Biochemist: The target is a mobile element protein from Nonomuraea, or possibly one domain of it: MGINVELLRHEPPARPLAKGKRQERPVFTVLEQVIDWDGLLPQLLGRVYNSGRTPTIDRIDPHGYVIFDEAQVRSLLVELPQLAKVAHEESEQQMVRELQRLSTACLATPGLQLCFNGD

The starting binder is a nanobody: EVQLVESGGGLVQPGRSLTLSCAASGFTVDYLIHGWYRQAPGKQRELVAAINRLSTKYADSVKGRFTISRDNAKNSIYLQMNSLRPEDTALYYCARLLHYGGRYIADVWGQGTQVTVSS

Predicted structure:
Amino acid sequence: MGINVELLRHEPPARPLAKGKRQERPVFTVLEQVIDWDGLLPQLLGRVYNSGRTPTIDRIDPHGYVIFDEAQVRSLLVELPQLAKVAHEESEQQMVRELQRLSTACLATPGLQLCFNGD
Amino acid sequence: EVQLVESGGGLVQPGRSLTLSCAASGFTVDYLIHGWYRQAPGKQRELVAAINRLSTKYADSVKGRFTISRDNAKNSIYLQMNSLRPEDTALYYCARLLHYGGRYIADVWGQGTQVTVSS
Repeated sequence: MGINVELLRHEPPARPLAKGKRQERPVFTVLEQVIDWDGLLPQLLGRVYNSGRTPTIDRIDPHGYVIFDEAQVRSLLVELPQLAKVAHEESEQQMVRELQRLSTACLATPGLQLCFNGD
Repeated sequence: EVQLVESGGGLVQPGRSLTLSCAASGFTVDYLIHGWYRQAPGKQRELVAAINRLSTKYADSVKGRFTISRDNAKNSIYLQMNSLRPEDTALYYCARLLHYGGRYIADVWGQGTQVTVSS
């Protein structure tokens, strides 16, 4: 019931397909996967939702798959202190620190994507 | 080359303790999910415990007795097994896991270490 946060690298196709087999799906290398087993992120998101202070965070869909582009990751990083203010337990604070770390890593290397995967 | 190597298995009496170790090479253990699986003779392999950067998860049969942990400095995952019972007898495997669609997929397996709990 949580939202998993993933750092992905989009890979070009490994090789040309044989003639007539052009159905190769995009390949991603999963660099990091932060799994929200305890459902911490939806709870944190709910505490800031529609506050006027976190418009980028508000776009995370707890029931969907959301990919942030570079501008959205930059905005997310700016908003994360607002999320930190509502993180009361150590585990919640750790979740926010992981979001900060993943956002920074995503911006530091071209070609990475930051993805939020709700179930 | 990515690799997981288990150690620490053996023959122990019921009620005793044992610590399994899983050393990783070729990747950093704290970026993805890791788990301990076990397979008893004639049974399917089952997840015993899993760890990610945020939290841990356990099979009901081992809760309160087993503890999974991670040592980032040694790039290793551990399973502390206390109050061992004959039904804990199995071949224990360490695995690196990815989470997709509510399921865990192991993409790196160790070779296994045998734990035998017998009088």

Where do they meet?

Structural biologist: All the structures and binding effects here come from computation, not from experiment. Numbering runs sequentially along each chain, without an antibody scheme. The binder's CDR1 lies along the target strand from V30 to V34. CDR2 covers the loop with target I35 and W37 and reaches the helical residues Q94, M95, E98 and R101. CDR3 meets the same strand and loop, plus target N4.

Biochemist: Each candidate builds on the best design so far. What does S55I do in CDR2?

Structural biologist: Binder S55 only grazes target W37 and D38. The substitution is computed to be strongly unfavorable and is dropped. No reliable binding arrangement emerges, perhaps because a branched side chain lacks room beside that loop.

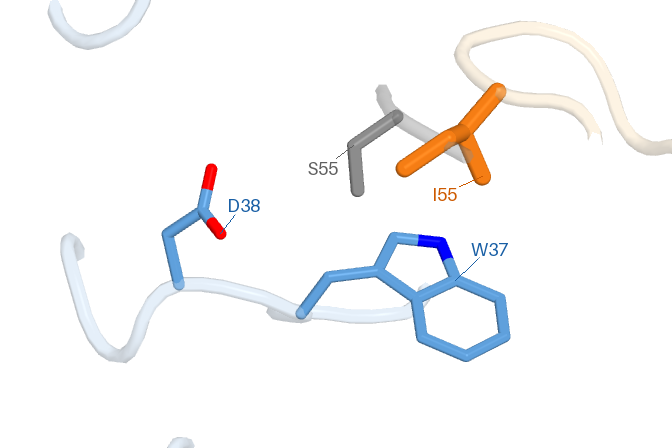
S55I near target W37 and D38, with the old side chain gray, the new one orange and target residues blue. Only one of the repeated predictions is pictured each time, with dashes for its possible hydrogen bonds; the text counts only contacts that most of the models share.

Biochemist: What about L54G with H99V?

Structural biologist: Binder L54 rests against target V34, Q94 and M95. H99, in CDR3, hydrogen-bonds to target N4, bonds through its backbone to Q33 and touches I35. The predicted effect is negative, so neither is kept. Glycine makes no lasting contact, and valine loses the bond to target N4. Either loss could be responsible.

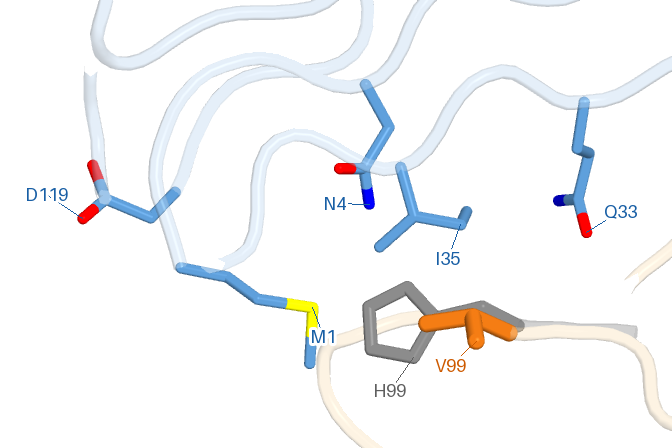
H99V among target M1, N4, Q33, I35 and D119.

Biochemist: And Y31T with I33A, in CDR1?

Structural biologist: Binder Y31 touches target E32 and shares a backbone hydrogen bond with Q33, while binder I33 contacts target I35 and W37. This candidate is predicted to bind more tightly, and both substitutions carry forward. Threonine preserves the tyrosine's contacts, and alanine just brushes target I35. CDR3 gains contacts with target Q33, N4 and E6, so the smaller side chains may let the binder settle closer.

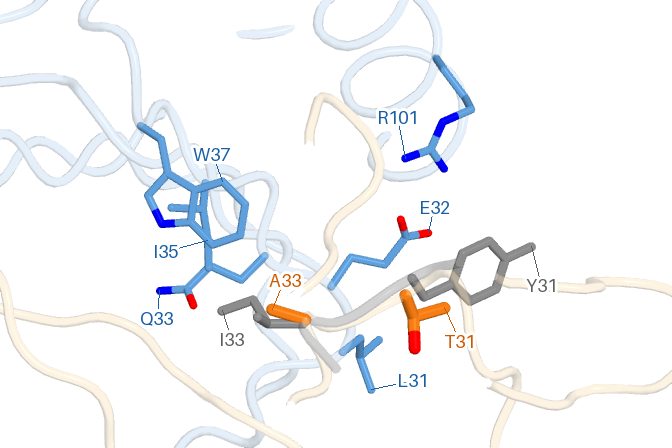
Y31T and I33A beside target E32, Q33, I35 and W37.

Biochemist: How do R53T and Y104V fare?

Structural biologist: Binder R53 forms a salt bridge with target E98, lies against R101 and bonds through its backbone to Q94. Binder Y104 leans on target W37 and hydrogen-bonds to it. The pair is expected to reduce affinity sharply and is discarded. The binder cannot be placed with confidence, possibly because the short replacements reach neither partner.

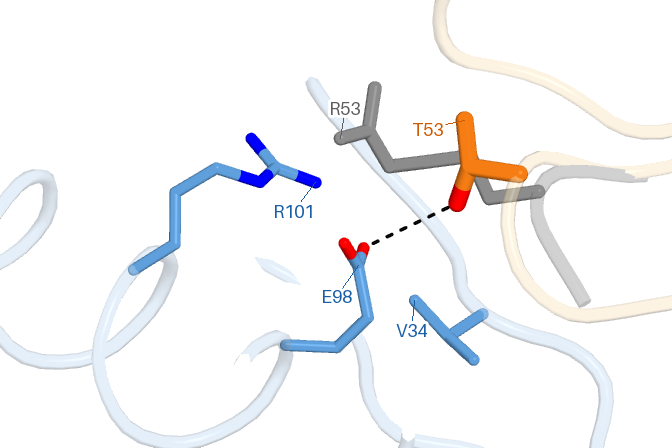
R53T with target V34, E98 and R101.

Biochemist: What happens with S55Y, L98N and Y104N?

Structural biologist: Binder S55 now sits against target W37, the hydrogen-bond partner of Y104, and binder L98 contacts target V30 and Q33. The predicted effect is strongly negative, and none is retained. The complex is too uncertain to read, though crowding at position 55 and lost nonpolar surface in CDR3 are both plausible.

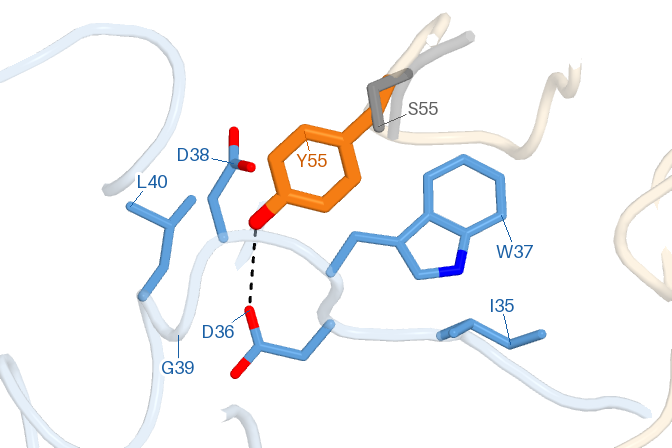
S55Y beside target residues I35 through L40.

Biochemist: And L32F, N52Q and K57R together?

Structural biologist: Binder L32 touches target E32 and Q33. Binder N52 hydrogen-bonds to the backbone of target I35, and both N52 and K57 contact target W37. The combination is computed to be favorable and becomes the best design so far. Phenylalanine spreads across target V30, L31 and E32. Glutamine keeps the hydrogen bond and adds packing against target I35, while arginine adds a salt bridge to target D38. Each may benefit from longer reach, although binder L98 loses touch with target V30.

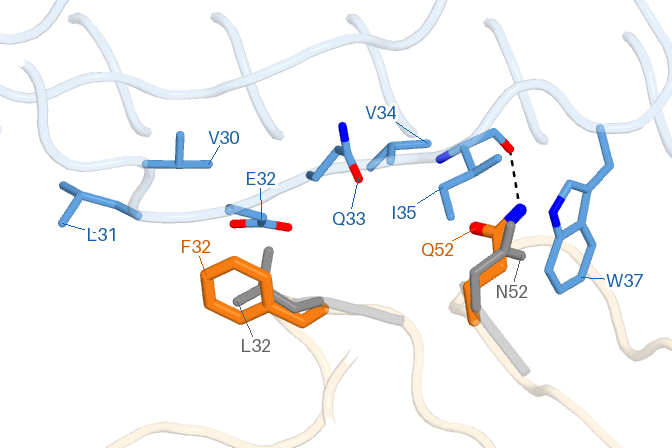
L32F and N52Q along target V30 through I35, with W37.

Biochemist: What comes of F32W, Q52L and R53E?

Structural biologist: Binder F32 covers the target strand, Q52 bonds to target I35, and R53 pairs with target E98. This candidate is predicted to bind far more weakly and is set aside. Its placement is unreliable, but leucine cannot make a side-chain hydrogen bond, and glutamate might repel target E98.

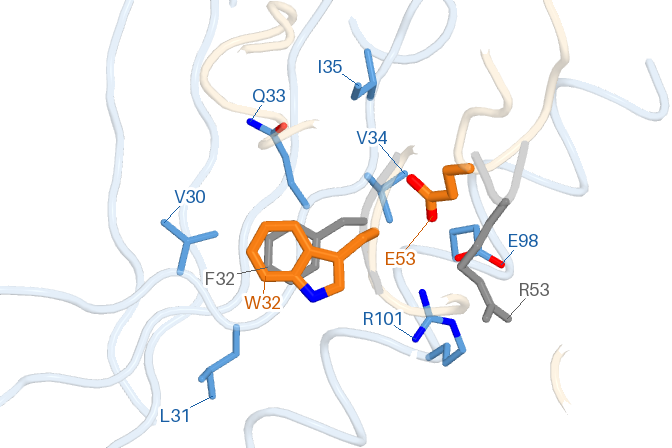
F32W and R53E laid onto the earlier design's pose, near target V30, L31, E98 and R101.

Biochemist: How about R57K, L98I and G101L?

Structural biologist: Binder R57 contacts target W37 and pairs with D38, L98 touches target Q33, and G101 skims target D119. The set is computed to be highly unfavorable and goes no further. Lysine stays against target W37 without the salt bridge, isoleucine hardly reaches Q33, and leucine finds no stable partner. Binder Y100 also loses its hydrogen bond and packing with target E6. The lost polar interactions may explain much of the cost.

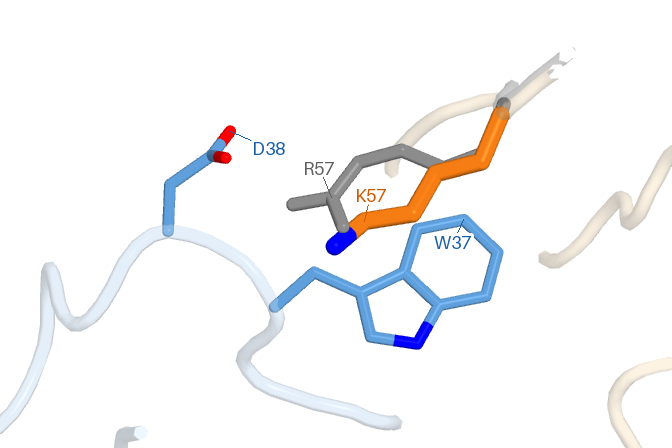
R57K beside target W37 and D38.

Biochemist: What do Q52Y and R57F do?

Structural biologist: Both original residues contact target W37, with Q52 bonding to target I35 and R57 to target D38. A large reduction in affinity is expected, so the originals stay. There is no trustworthy model of this complex; the rings may be too bulky and unable to reproduce those polar interactions.

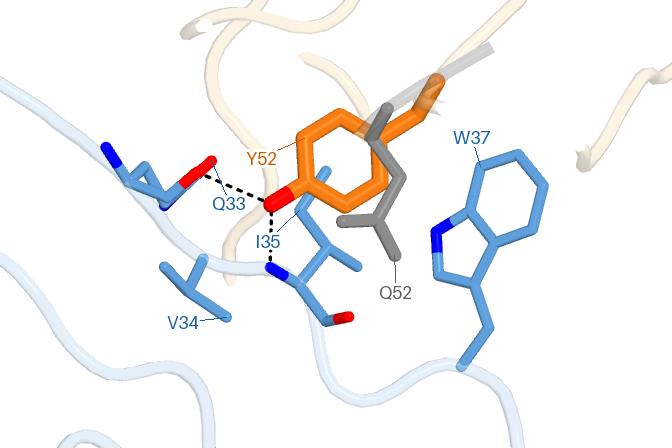
Q52Y with target Q33, V34, I35 and W37.

Biochemist: And L54K alone?

Structural biologist: Binder L54 currently lies against target V34, Q94, M95 and E98. The predicted effect is negative, and leucine remains. Lysine holds no consistent contact, and binder R53 loses its packing against target E98 and R101. A charged side chain probably suits this partly nonpolar patch less well.

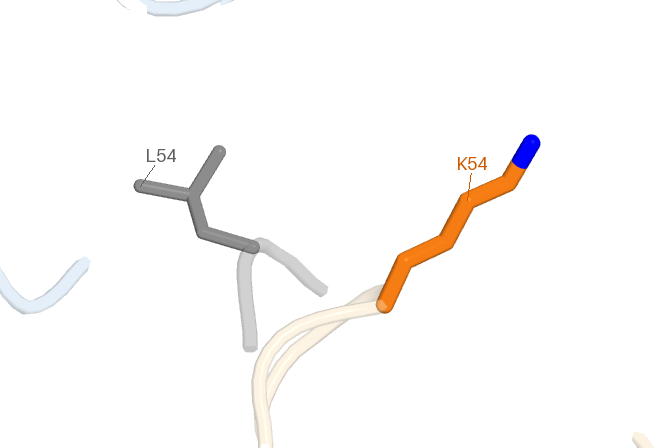
L54K with the old binder laid onto the new pose, where no target residue is close enough to be drawn.

Biochemist: What about G101N?

Structural biologist: Binder G101 makes only glancing contact with target D119. The substitution is computed to be about neutral and is not adopted. Asparagine brushes target G118 and D119, and binder Y100 picks up target N117. Position 101 seems peripheral.

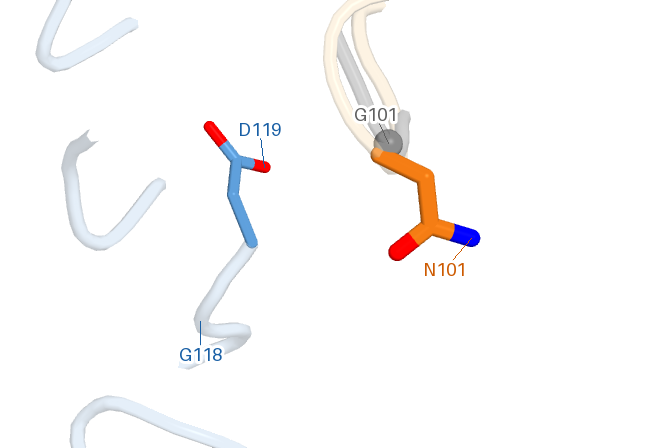
G101N near target G118 and D119.

Biochemist: How does the candidate with D30R, F32I and R53N do?

Structural biologist: Binder D30 grazes target E32, F32 covers target V30 through E32, and R53 meets target E98 and R101. It is predicted to bind much more weakly and is abandoned. No dependable arrangement is found. Removing the aromatic ring or the salt bridge could matter, but the effects cannot be separated.

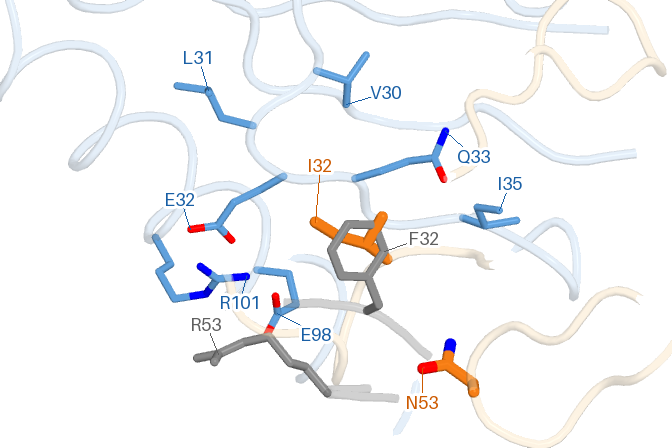
F32I and R53N with target V30, L31, E32, E98 and R101.

Biochemist: And S55G?

Structural biologist: Binder S55 sits against target W37. Glycine is expected to enhance affinity and joins the best design so far. It scarcely contacts that tryptophan, and binder L54 loses its contact with target E98, so the contacts do not explain the gain. Glycine may ease a tight fit or backbone turn, consistent with the results for isoleucine and tyrosine.

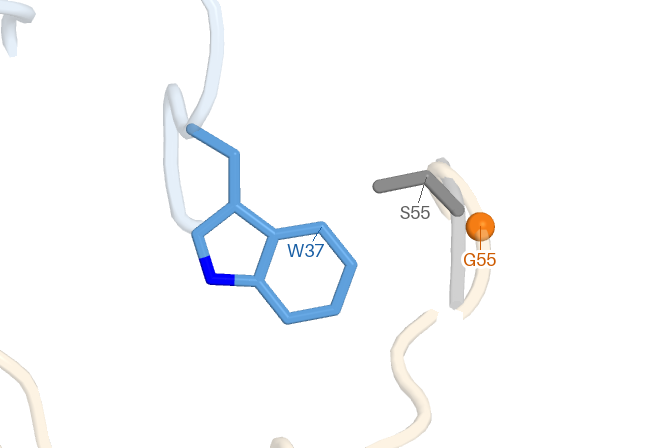
S55G beside target W37.

Biochemist: What does Q52N do?

Structural biologist: Binder Q52 bonds to the backbone of target I35 and nestles against I35 and W37. Returning to asparagine is computed to be unfavorable, so glutamine stays. The hydrogen bond survives, but this residue's packing with target I35 disappears, even as binder A33 gains some. This isolates a benefit of glutamine, probably from its extra methylene group.

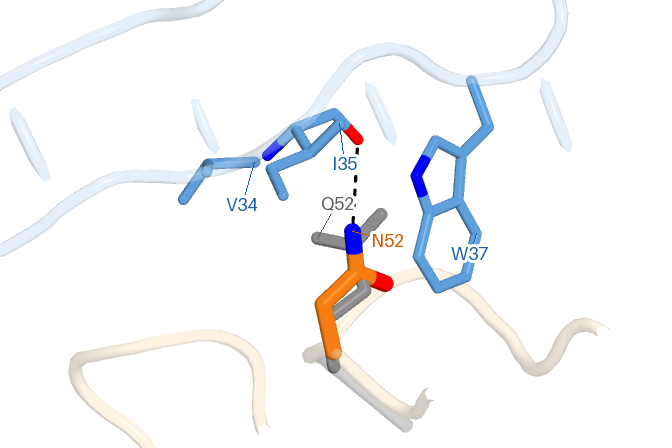
Q52N with target V34, I35 and W37.

Biochemist: What about F32M with L54K?

Structural biologist: Binder F32 lies over target V30, L31 and E32, and L54 over target V34, Q94 and M95. The pair is expected to reduce affinity and is left behind. Both replacements keep those partners, and lysine adds target E98, so lost contacts are no explanation. Flexible methionine may fit less snugly, and lysine appears disfavored whether or not it reaches the patch.

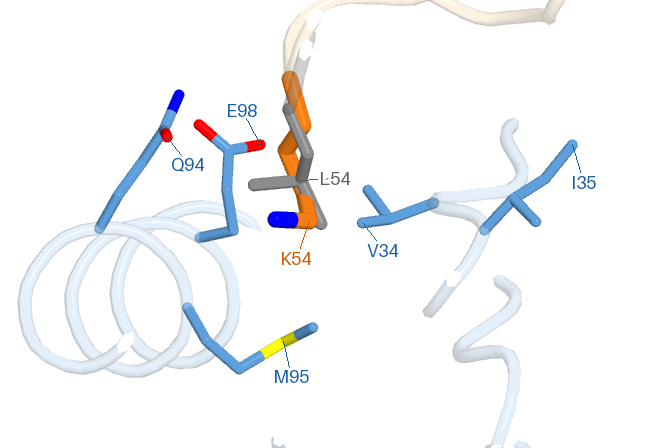
L54K among target V34, I35, Q94, M95 and E98.

Biochemist: And T31N with L98H?

Structural biologist: Binder T31 touches target E32 and pairs with the backbone of target Q33, a residue that binder L98 also contacts. The predicted effect is negative, and neither carries forward. Asparagine keeps the threonine's interactions, while histidine shifts from target Q33 to V30. That shift, or the added polarity, may be the cost.

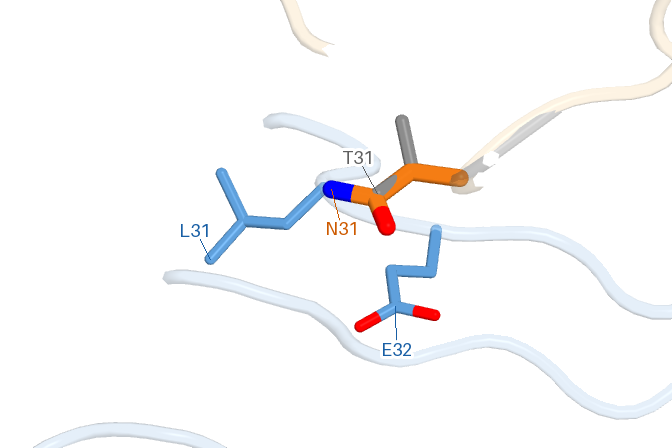
T31N beside target L31 and E32.

Biochemist: How does Y104L fare?

Structural biologist: Binder Y104 hydrogen-bonds to target W37. Predicted affinity is essentially unchanged, and tyrosine is retained. Leucine only skims target I35 and W37, while binder H99 gains packing with target N4. The tyrosine's bond seems dispensable, or its loss is offset.

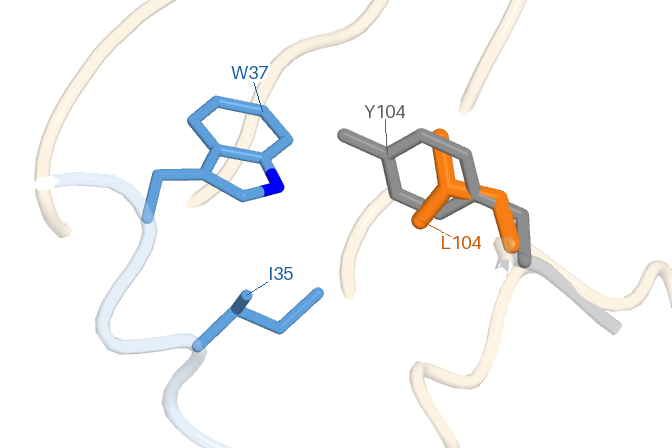
Y104L near target I35 and W37.

Biochemist: What happens with F32N, Q52M and H99Y?

Structural biologist: Binder F32 covers the target strand, Q52 bonds to target I35, and H99 bonds to target N4 and Q33. This candidate is computed to be very unfavorable and is rejected. Asparagine nearly loses the strand, methionine packs without the hydrogen bond, and tyrosine keeps the backbone bonds but loses the side-chain bond to target N4. These losses probably outweigh tyrosine's new contact with target W37.

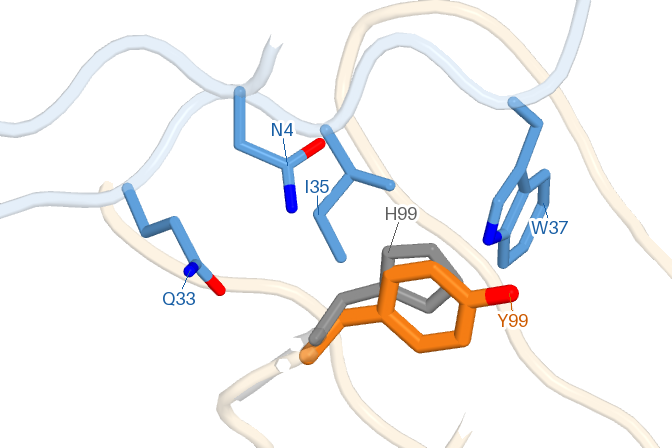
H99Y with target N4, Q33, I35 and W37.

Biochemist: Which design is best overall?

Structural biologist: The one carrying Y31T, L32F, I33A, N52Q, S55G and K57R, predicted to bind far more tightly than the start, with a confidently modelled interface: EVQLVESGGGLVQPGRSLTLSCAASGFTVDTFAHGWYRQAPGKQRELVAAIQRLGTRYADSVKGRFTISRDNAKNSIYLQMNSLRPEDTALYYCARLLHYGGRYIADVWGQGTQVTVSS

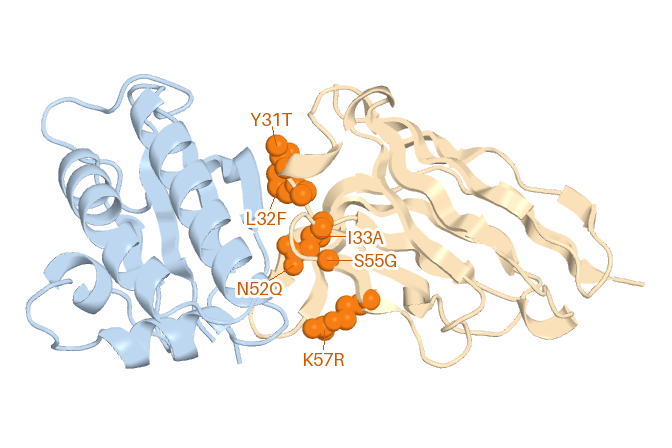
The whole final complex, with the target pale blue, the binder pale orange and side chains that differ from the start as orange spheres.

Biochemist: So what does this target want from a binder?

Structural biologist: The predictions favor hydrogen bonds along its exposed strand and loop, with close packing around them. Binder T31 and H99 hold target Q33 through their backbones, H99 also bonds to target N4, and Y100 bonds to target E6. Glutamine at binder position 52 both bonds to and packs against target I35. Phenylalanine at 32 covers the strand, and leucine at 54 suits target V34 and M95. Arginines at 53 and 57 pair with target E98 and D38. Small residues are favored at 55 and perhaps 33, while 101 tolerates asparagine and 104 tolerates leucine.

The predictions argue against bulk at 55, lysine at 54 and shortening the glutamine at 52, each supported by a single substitution. They also discourage giving up binder F32, L98, H99 or either arginine, though that evidence comes only from combined substitutions.